# Antibody Fv design against a Phyllobacteriaceae cupin protein

The target, a cupin domain-containing protein from Phyllobacteriaceae, has the sequence: MPMILSRSDQKPSPGGTVLFEGGEHGAPVSLFLIDTAKGEGPGLHRHPYPEMWVIHEGAARFVVGDDEHIAGPGDLVLVEACIWHGFKSIGDVRLKATCIHSNGCVIQEFKANLQD

The starting antibody Fv is: VH: QVQLQESGPGLVKPSETLSLTCSVSGASISGYSLIWIRQPAGKGLEWIGRFLGLKFISYNPSLRSRVTMSVDTSKNQFSLKLTSVTAADTAVYYCARQDGYYGSGTLRDYWGQGTLVTVSS VL: DIQMTQSPATLSASVGDRVSITCRASQSIFYKLAWYQQKPGKAPKLLIYKADTLQSGVPSRFSGSGSGSEFTLTISSLQPDDFAIYYCQQLFSSPLTFGQGTKVEIK

Computed backbone of the complex, before any changes:
């Protein structure tokens, strides 16, 4: 019997983004259903696994390592394990995307104050 | 049953290096989050760092310049080094292994009993 | 860093009381919050993870609620064994910070 999590049962953050960690359900992936206002987005962070994005609406400026890339609707983005990355919503409409983490739970570290 | 035990010198001189080892029995440490936490007397818990493989080691930024974690899988042990210690580093140090989220859906914490390290002349 | 702020710092209560402890995160951590109990001279013990899921072996009088940035630990009927210090911890992003603790003491 499939598990269906209805949209009304999803519990978004104040900004609208939903987190689903598949590990407790036997799935080796986790999802962020991204919903991000223009100008918003996390700072640099990294994971011990790769992640993939599918952009649905809006546009994002990604920072991946030392490079910047712009992605729009229909684009796929792959970020390798352990690479510092972040994004900003830059389009005229909200960024809506699916971010797929290749792990049953989210593991992350911010680059905020590494001073060394 | 999984058990963790901290070991190391209970007294360290200022400016020297604090070294602790966590010995784990009853289960492997490979593939798990290996954690150090400390607690000064009468104060709260401070997360020191997490080891999740050689490519993913995270440290508390307040300690990052002085802290190193390492793992010896052949001895089923993991270790903490904190350099240039002062009296402010006096605390009970705990090691922990964290399971869960990873295909099981259940979080389990295993903590050592803690060991007091005093930094004093 | 994600700062975790607990309130109150100290809570005086009697056996049988219903008590609640609040934990606030400086940004959304979704549901990735744990609650711990610590008694003098002992390591912390995990009570609740994922904000509302009771760890095996923990009495049902303990419950957790909240998501995003505001979380509550509730003890429905305080027992003598429950006088301790309680900590929340965010498990969303390293450093995996703790709240400063709430001491529940006998009135």
């Amino acid at each position: 019997m499939p598990m269906i999590l209805s949209r009304s049962d999803q519990k978004p953050s104040p900004g609208g983004t939903v987190l689903f960690e598949g590990g407790e359900h036997g799935a080796p992936v986790s999802l962020f259903l991204i919903d991000t206002a223009k100008g918003e987005g996390p700072g640099l962070h990294r994971h011990p696994y790769p992640e993939m994005w599918v952009i649905h609406e809006g546009a994002a400026r990604f920072v991946v390592g030392d490079d910047e890339h712009i992605a729009g609707p229909g684009d796929l983005v792959l970020v390798e394990a352990c690479i510092w990355h972040g994004f900003k919503s830059i389009g005229d409409v909200r960024l809506k995307a699916t971010c797929i983490h290749s792990n049953g739970c989210v593991i992350q570290e911010f680059k905020a104050n590494l001073q060394d | 049953q999984v058990q963790l035990q901290e070991s190391g010198p209970g007294l360290v001189k200022p400016s020297e290096t604090l070294s602790l080892t966590c010995s784990v029995s009853g289960a492997s440490i490979s593939g798990y989050s290996l954690i150090w936490i400390r607690q000064p007397a009468g104060k709260g818990l401070e997360w020191i760092g997490r080891f999740l493989g050689l490519k993913f080691i995270s440290y508390n930024p307040s300690l990052r310049s002085r802290v190193t974690m390492s793992v010896d899988t052949s001895k089923n042990q993991f270790s903490l080094k904190l350099t240039s210690v002062t009296a402010a580093d006096t605390a009970v140090y705990y090691c922990a292994r964290q399971d869960g989220y990873y295909g099981s859906g259940t979080l389990r914490d295993y903590w050592g009993q803690g060991t007091l390290v005093t930094v004093s002349s | 860093d994600i700062q975790m702020t607990q309130s109150p710092a100290t809570l005086s209560a009697s056996v049988g009381d219903r008590v609640s402890i609040t934990c606030r995160a400086s940004q959304s951590i979704f549901y990735k919050l744990a609650w711990y109990q610590q008694k003098p001279g002992k390591a912390p013990k995990l009570l609740i993870y994922k904000a509302d899921t009771l760890q095996s072996g923990v009495p049902s009088r303990f419950s957790g609620s909240g998501s995003g940035s505001e979380f509550t630990l509730t003890i429905s009927s305080l027992q003598p064994d429950d006088f301790a210090i309680y900590y929340c911890q965010q498990l969303f992003s390293s450093p995996l910070t703790f709240g400063q603790g709430t001491k529940v003491e006998i009135k």

Antibody residues carry H: or L: for the heavy or light chain and are numbered sequentially along each chain. Residues without a prefix belong to the target. All structures and binding outcomes here are computed, not measured.

The site has three main parts. CDR-L1 covers a strand bearing Leu19 and Glu21, along with nearby Phe32, while L:Lys50 pairs with Glu24. CDR-H2 meets the Arg46–Pro48 loop. A loop running from Asn103 to Phe110 touches CDR-H2, CDR-H3 and CDR-L3. Each trial modifies the incumbent, the best design so far, and is compared with it.

## Around the site

Trial 1, H:S58R + H:Y59G, is a large predicted loss. H:Ser58 hydrogen-bonds to Glu109, which H:Tyr59 only grazes. Arginine might seem a natural partner for that acid, but the variant finds no reliable pose. Arginine's bulk or glycine's flexibility could be responsible.

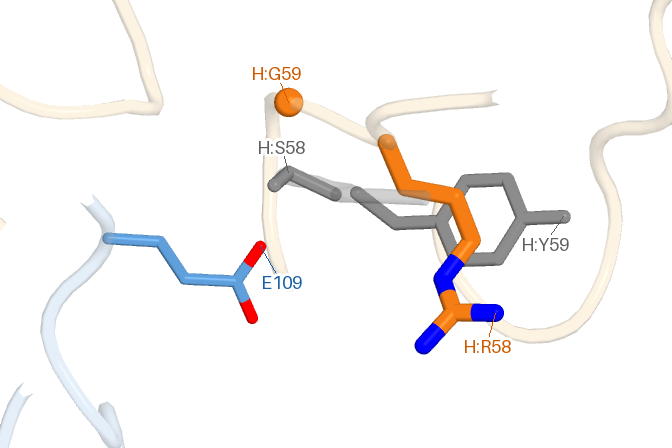
H:S58R + H:Y59G near Glu109, with old side chains gray, new ones orange and target residues blue. The close-ups each come from a single predicted structure, whose polar contacts are dashed; the description keeps to bonds found in a majority of the models.

Trial 2, L:F30I + L:S93I, is less likely to bind, by the model. L:Phe30 spreads over Ser13, Thr17, Leu19 and Phe32, whereas the smaller isoleucine just brushes Leu19. L:Ile93 keeps Phe110 and trades Gln108 for Asn113. Heavy-chain contacts also shift, but losing the ring's broad coverage is a plausible cause.

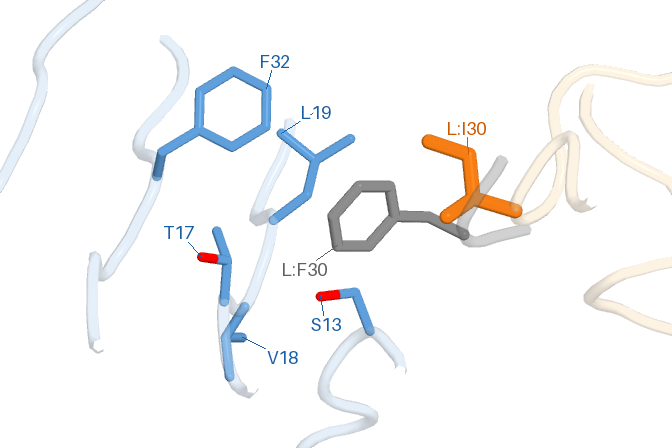
L:F30I beside Ser13, Thr17, Leu19 and Phe32.

Trial 3, H:K55E + H:Y101P, brings a steep predicted loss. H:Lys55 lies lightly against Arg46 and Cys82, and H:Tyr101 rests on Cys105. With one charge reversed and a proline constraining CDR-H3, no convincing complex emerges.

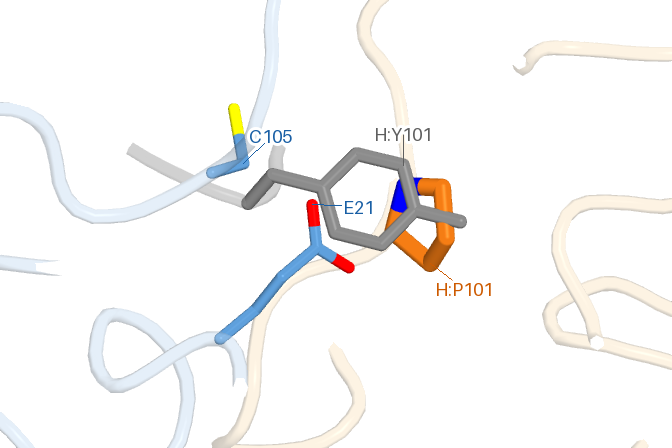
H:Y101P laid onto the incumbent's pose, with Glu21 and Cys105.

## CDR-L1 and the Leu19–Glu21 strand

Trial 4, L:S28G + L:Y31L, leaves predicted binding about unchanged, and the incumbent stays. L:Ser28's faint contact with Ser13 and Pro14 disappears, as do L:Tyr31's packing on Leu19 and Glu21 and its hydrogen bond to Glu21. Meanwhile H:Leu52 reaches Pro48 and H:Lys55 makes a backbone hydrogen bond to Arg46. These may compensate, so the tyrosine is not indispensable.

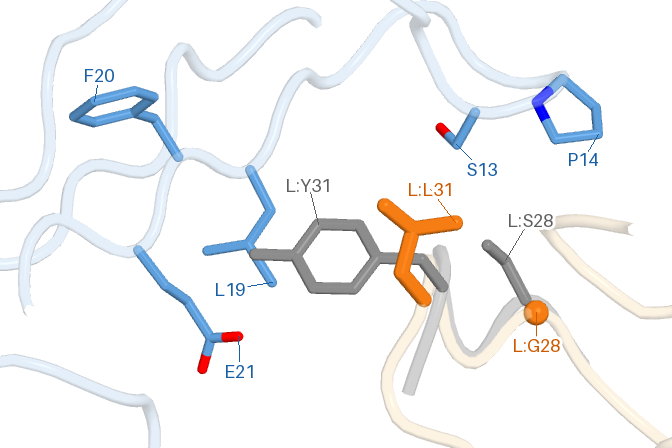
L:S28G + L:Y31L near Ser13, Pro14, Leu19 and Glu21.

Trial 5, L:Y31E + L:S94V, is far less likely to bind, by the model, and has no dependable pose. Glutamate replaces a hydrogen-bond partner of Glu21 with a like charge, which probably repels it. L:Ser94 bonds backbone to backbone with Gln108, something valine could in principle still do.

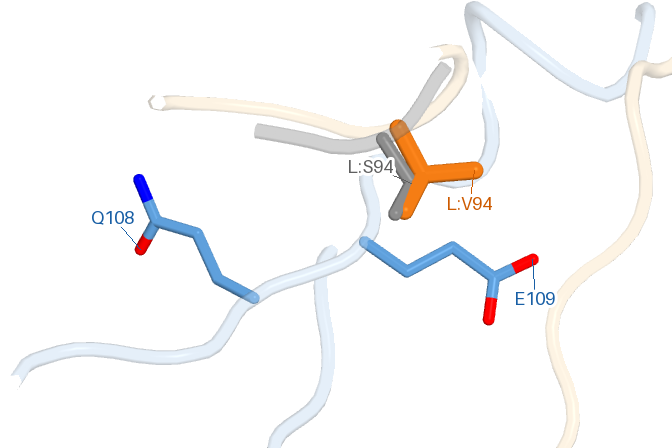
L:S94V beside Gln108 and Glu109.

Trial 6, H:Y102H + L:Y31P, also gives a large predicted loss. H:Tyr102 only skims Asn103, Cys105 and Ile107. Proline cannot reproduce L:Tyr31's bond to Glu21 and may distort CDR-L1, but without a credible pose the two effects cannot be separated.

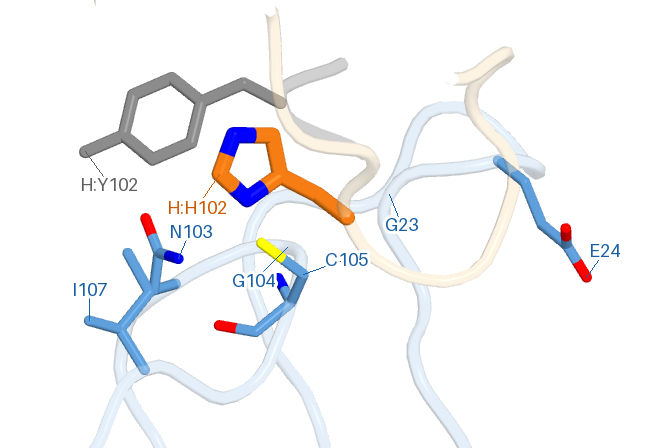
H:Y102H laid onto the incumbent's pose, near Asn103, Cys105 and Ile107.

With trial 7, L:Y31S + L:K32L, the modelled likelihood of binding falls sharply and the pose becomes uncertain. Both original residues lie on Leu19 and Glu21, and L:Lys32 forms a salt bridge with the glutamate. Removing both polar partners may leave that acid unsatisfied.

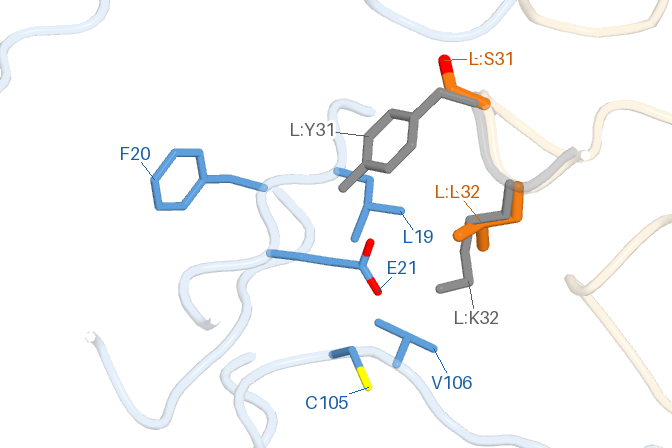
L:Y31S + L:K32L laid onto the incumbent's pose, by Leu19 and Glu21.

## The loops around Pro48 and Gln108

Trial 8, H:L52S + H:F56Y, is a heavy predicted loss, with no trustworthy pose. H:Leu52 lies against Ile107, and H:Phe56 contacts Arg46, His47, Pro48, Ile107 and Gln108. Both changes add a hydroxyl to a nonpolar patch, which may weaken its packing.

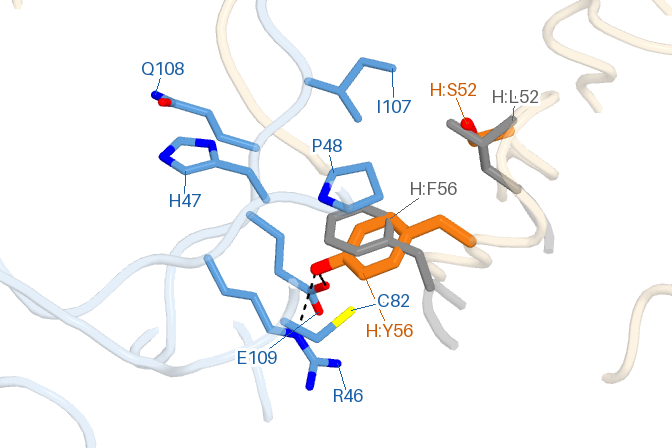
H:L52S + H:F56Y among Arg46, His47, Pro48, Ile107 and Gln108.

Trial 9, H:F56Y + L:S94T, yields neither a clear predicted gain nor a loss, so it is not kept. Tyrosine sits on Pro48, Tyr49 and Ile107, giving up Arg46, His47 and Gln108. L:Thr94 retains the backbone bond to Gln108, and both it and L:Ser93 add hydrogen bonds to that residue's backbone. These may offset the ring's shift and a close approach of H:Arg64 to the like-charged Arg46.

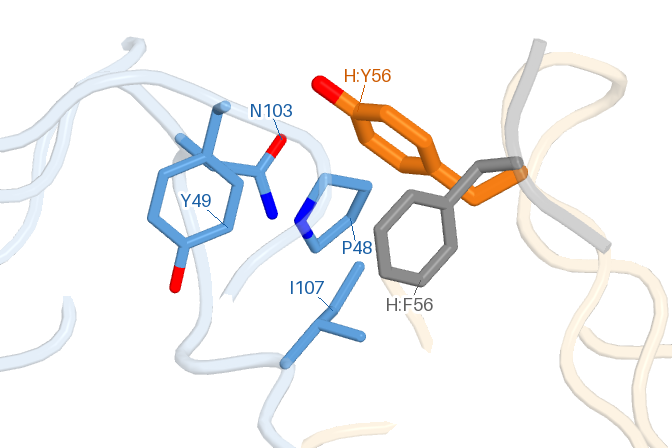
H:F56Y with Pro48, Tyr49 and Ile107, the incumbent laid onto the variant's pose.

Trial 10, L:S94V + L:P95Q, is a predicted gain and becomes the incumbent. Valine preserves the backbone bond to Gln108 and packs against Gln108 as well as Glu109. L:Pro95 has no stable contact, but glutamine hydrogen-bonds to the backbone of Phe110, and L:Phe92 now lies against Phe110 too. This closer fit seems to outweigh packing lost at H:Leu52, H:Ser58 and L:Ser93. Valine's presence here suggests that it was not the main problem in trial 5.

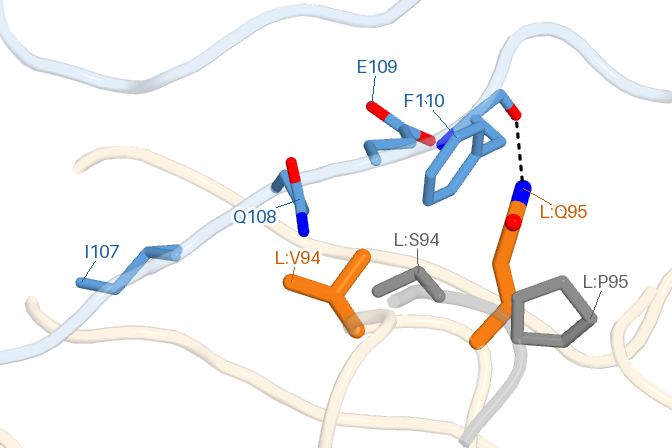
L:S94V + L:P95Q along Gln108, Glu109 and Phe110.

Trial 11, H:I57T + H:G100L, is more likely to bind, by the model, and both changes are carried forward. Neither isoleucine nor threonine at H:57 holds a contact with the target, and leucine, like glycine, only grazes Cys105. H:Phe56 gains packing on Ile107. The contacts explain little, and an effect on loop shape is possible.

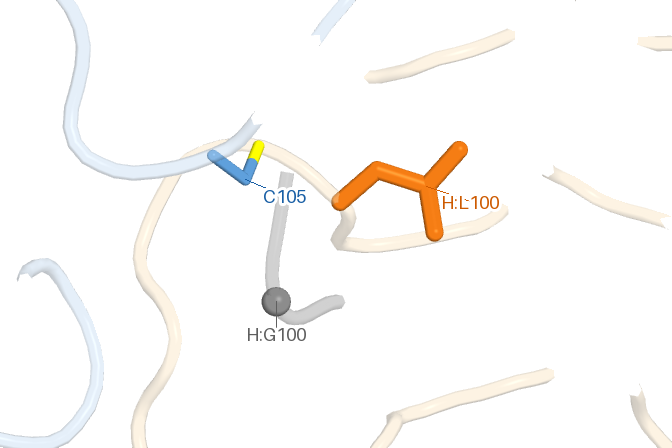
H:G100L beside Cys105.

Trial 12, H:K55I + H:F56Y, produces a large predicted loss. Isoleucine gives up H:Lys55's packing on Cys82. H:Phe56 touches Arg46, His47, Pro48, Ile107 and Glu109, but tyrosine keeps only Pro48. L:Gln95 gains contact with Glu109, apparently too little to compensate. Since tyrosine was tolerated in trial 9, its cost may depend on the accompanying changes.

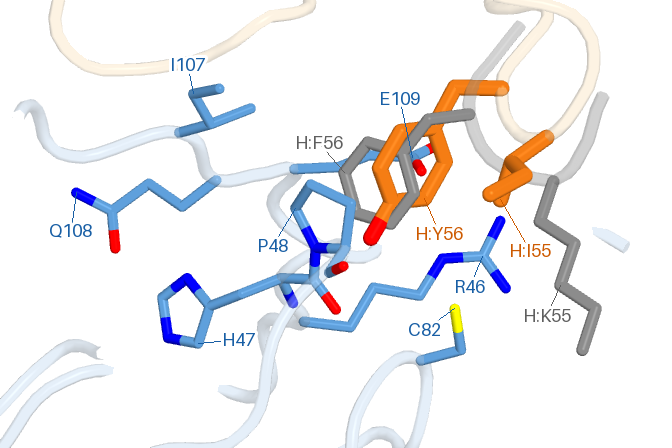
H:K55I + H:F56Y near Arg46, His47, Pro48, Cys82 and Ile107.

## CDR-H3 and the light-chain aromatics

Trial 13, H:Y101F + L:F30L, is much less likely to bind, by the model. H:Tyr101, now only lightly touching Asn103 and Cys105, loses its hydroxyl, and L:30 loses the ring that spans Ser13, Thr17, Leu19 and Phe32. Although both changes look conservative, the variant cannot be placed with confidence.

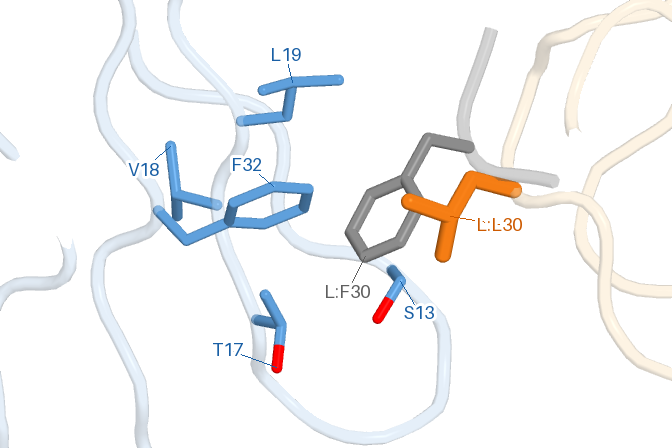
L:F30L beside Ser13, Thr17, Leu19 and Phe32.

Trial 14, H:Y101E + L:F30L, is another large predicted loss. H:Glu101 makes no lasting contact, and L:Leu30 holds Leu19 and Phe32 but misses Ser13 and Thr17. L:Tyr31 and L:Lys32 stop packing on Glu21, and L:Phe92 leaves Phe32. The ring at L:30 may help seat the light chain, though it is never changed alone.

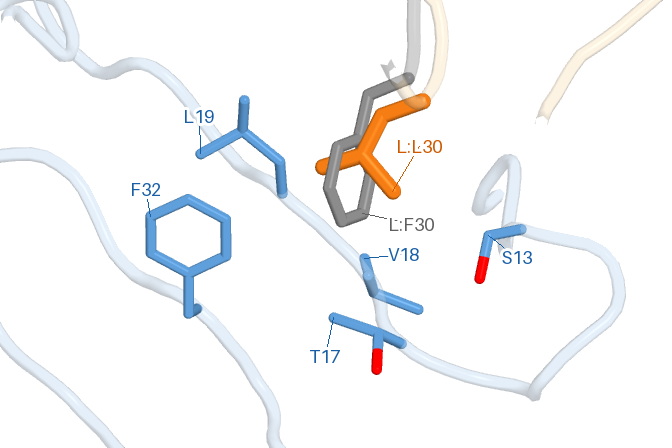
L:F30L with Ser13, Thr17, Val18, Leu19 and Phe32.

Trial 15, H:S58N + H:L100Y, lowers the modelled chance of binding greatly. Where serine and leucine make only glancing contacts, asparagine hydrogen-bonds to Glu109 and tyrosine packs on Cys105. H:Leu52 also regains Ile107. These added contacts do not explain the result.

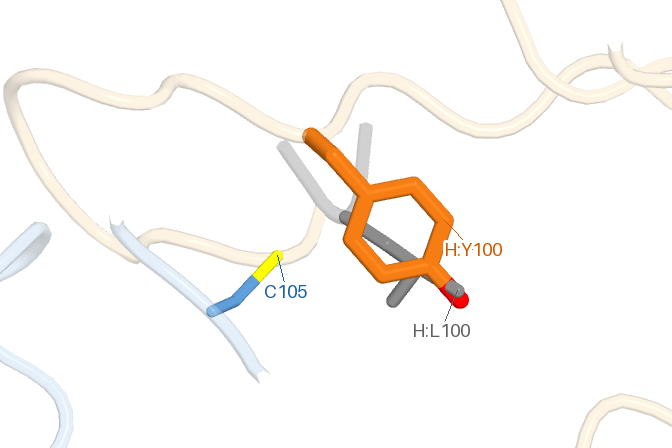
H:L100Y beside Cys105.

Trial 16, H:Y102Q + L:Y31D, comes out as a large predicted loss. Glutamine drops H:Tyr102's slight contact with Gly23 and Glu24, and aspartate loses L:Tyr31's hold on Leu19 and Glu21. H:Leu54 gains Pro48 while H:Phe56 loses His47. Leucine shed the same L:31 contacts without net cost in trial 4, so repulsion from Glu21 is a plausible difference.

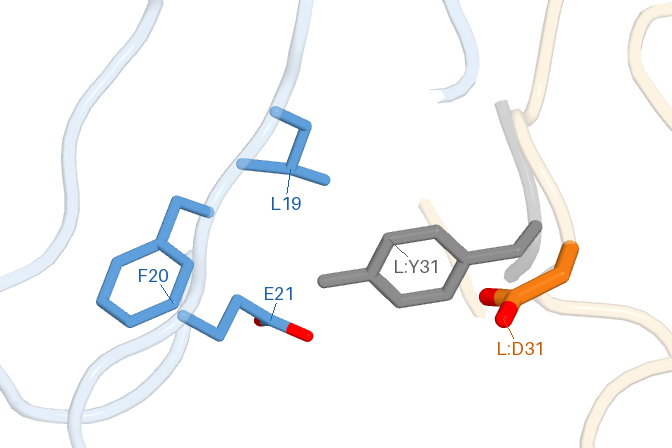
L:Y31D beside Leu19, Phe20 and Glu21.

Trial 17, H:S58E + L:F92W, is far less likely to bind, by the model. Tryptophan keeps L:Phe92's packing on Phe32, Gln108 and Phe110 and its backbone hydrogen bond to Gln108. H:Glu58, however, presses against Glu109, which serine only brushes. Charge repulsion is the more evident explanation, although the larger ring may contribute.

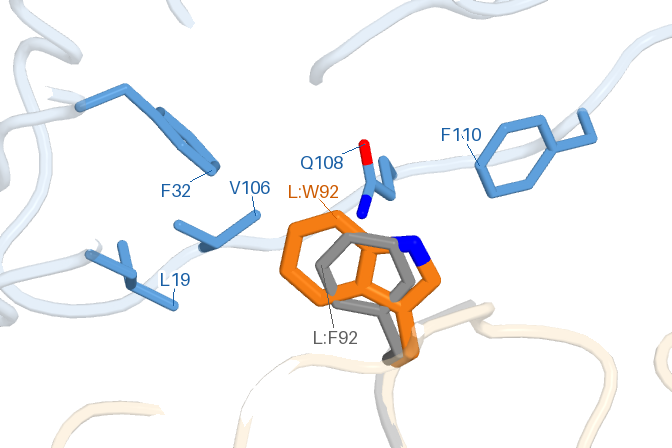
L:F92W among Phe32, Gln108 and Phe110.

## What the target wants

The best design comes from trial 11 and carries H:I57T + H:G100L + L:S94V + L:P95Q. By the model, it is far more likely to bind than the starting Fv, and its interface is predicted with confidence.

Its sequence is: VH: QVQLQESGPGLVKPSETLSLTCSVSGASISGYSLIWIRQPAGKGLEWIGRFLGLKFTSYNPSLRSRVTMSVDTSKNQFSLKLTSVTAADTAVYYCARQDLYYGSGTLRDYWGQGTLVTVSS VL: DIQMTQSPATLSASVGDRVSITCRASQSIFYKLAWYQQKPGKAPKLLIYKADTLQSGVPSRFSGSGSGSEFTLTISSLQPDDFAIYYCQQLFSVQLTFGQGTKVEIK

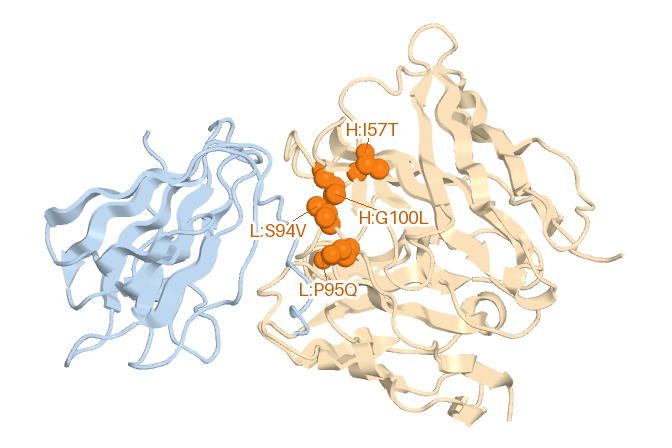
The whole final complex, with the target pale blue, the binder pale orange and side chains that differ from the start as orange spheres.

The predictions favor phenylalanine at three anchors: L:30 over Thr17, Leu19 and Phe32, H:56 between the Arg46–Pro48 loop and Ile107, and L:92 against Phe32, Gln108 and Phe110. They also favor complementary partners for the target's acids, with L:Lys32 and L:Tyr31 at Glu21 and L:Lys50 at Glu24, although leucine can be tolerated at L:31.

Along Gln108–Phe110, the preferred CDR-L3 combines a small nonpolar valine at L:94 with a hydrogen-bonding glutamine at L:95, engaging the target's backbone. H:Thr57 and H:Leu100 are favored as a pair despite little direct contact.

The model disfavors designs with acids at L:31 or H:58, aliphatic replacements for L:Phe30, anything tried in place of the small H:Ser58, or substitutions at H:Lys55, H:Tyr101 and H:Tyr102. Because every trial pairs two changes, these preferences for individual positions remain inferences.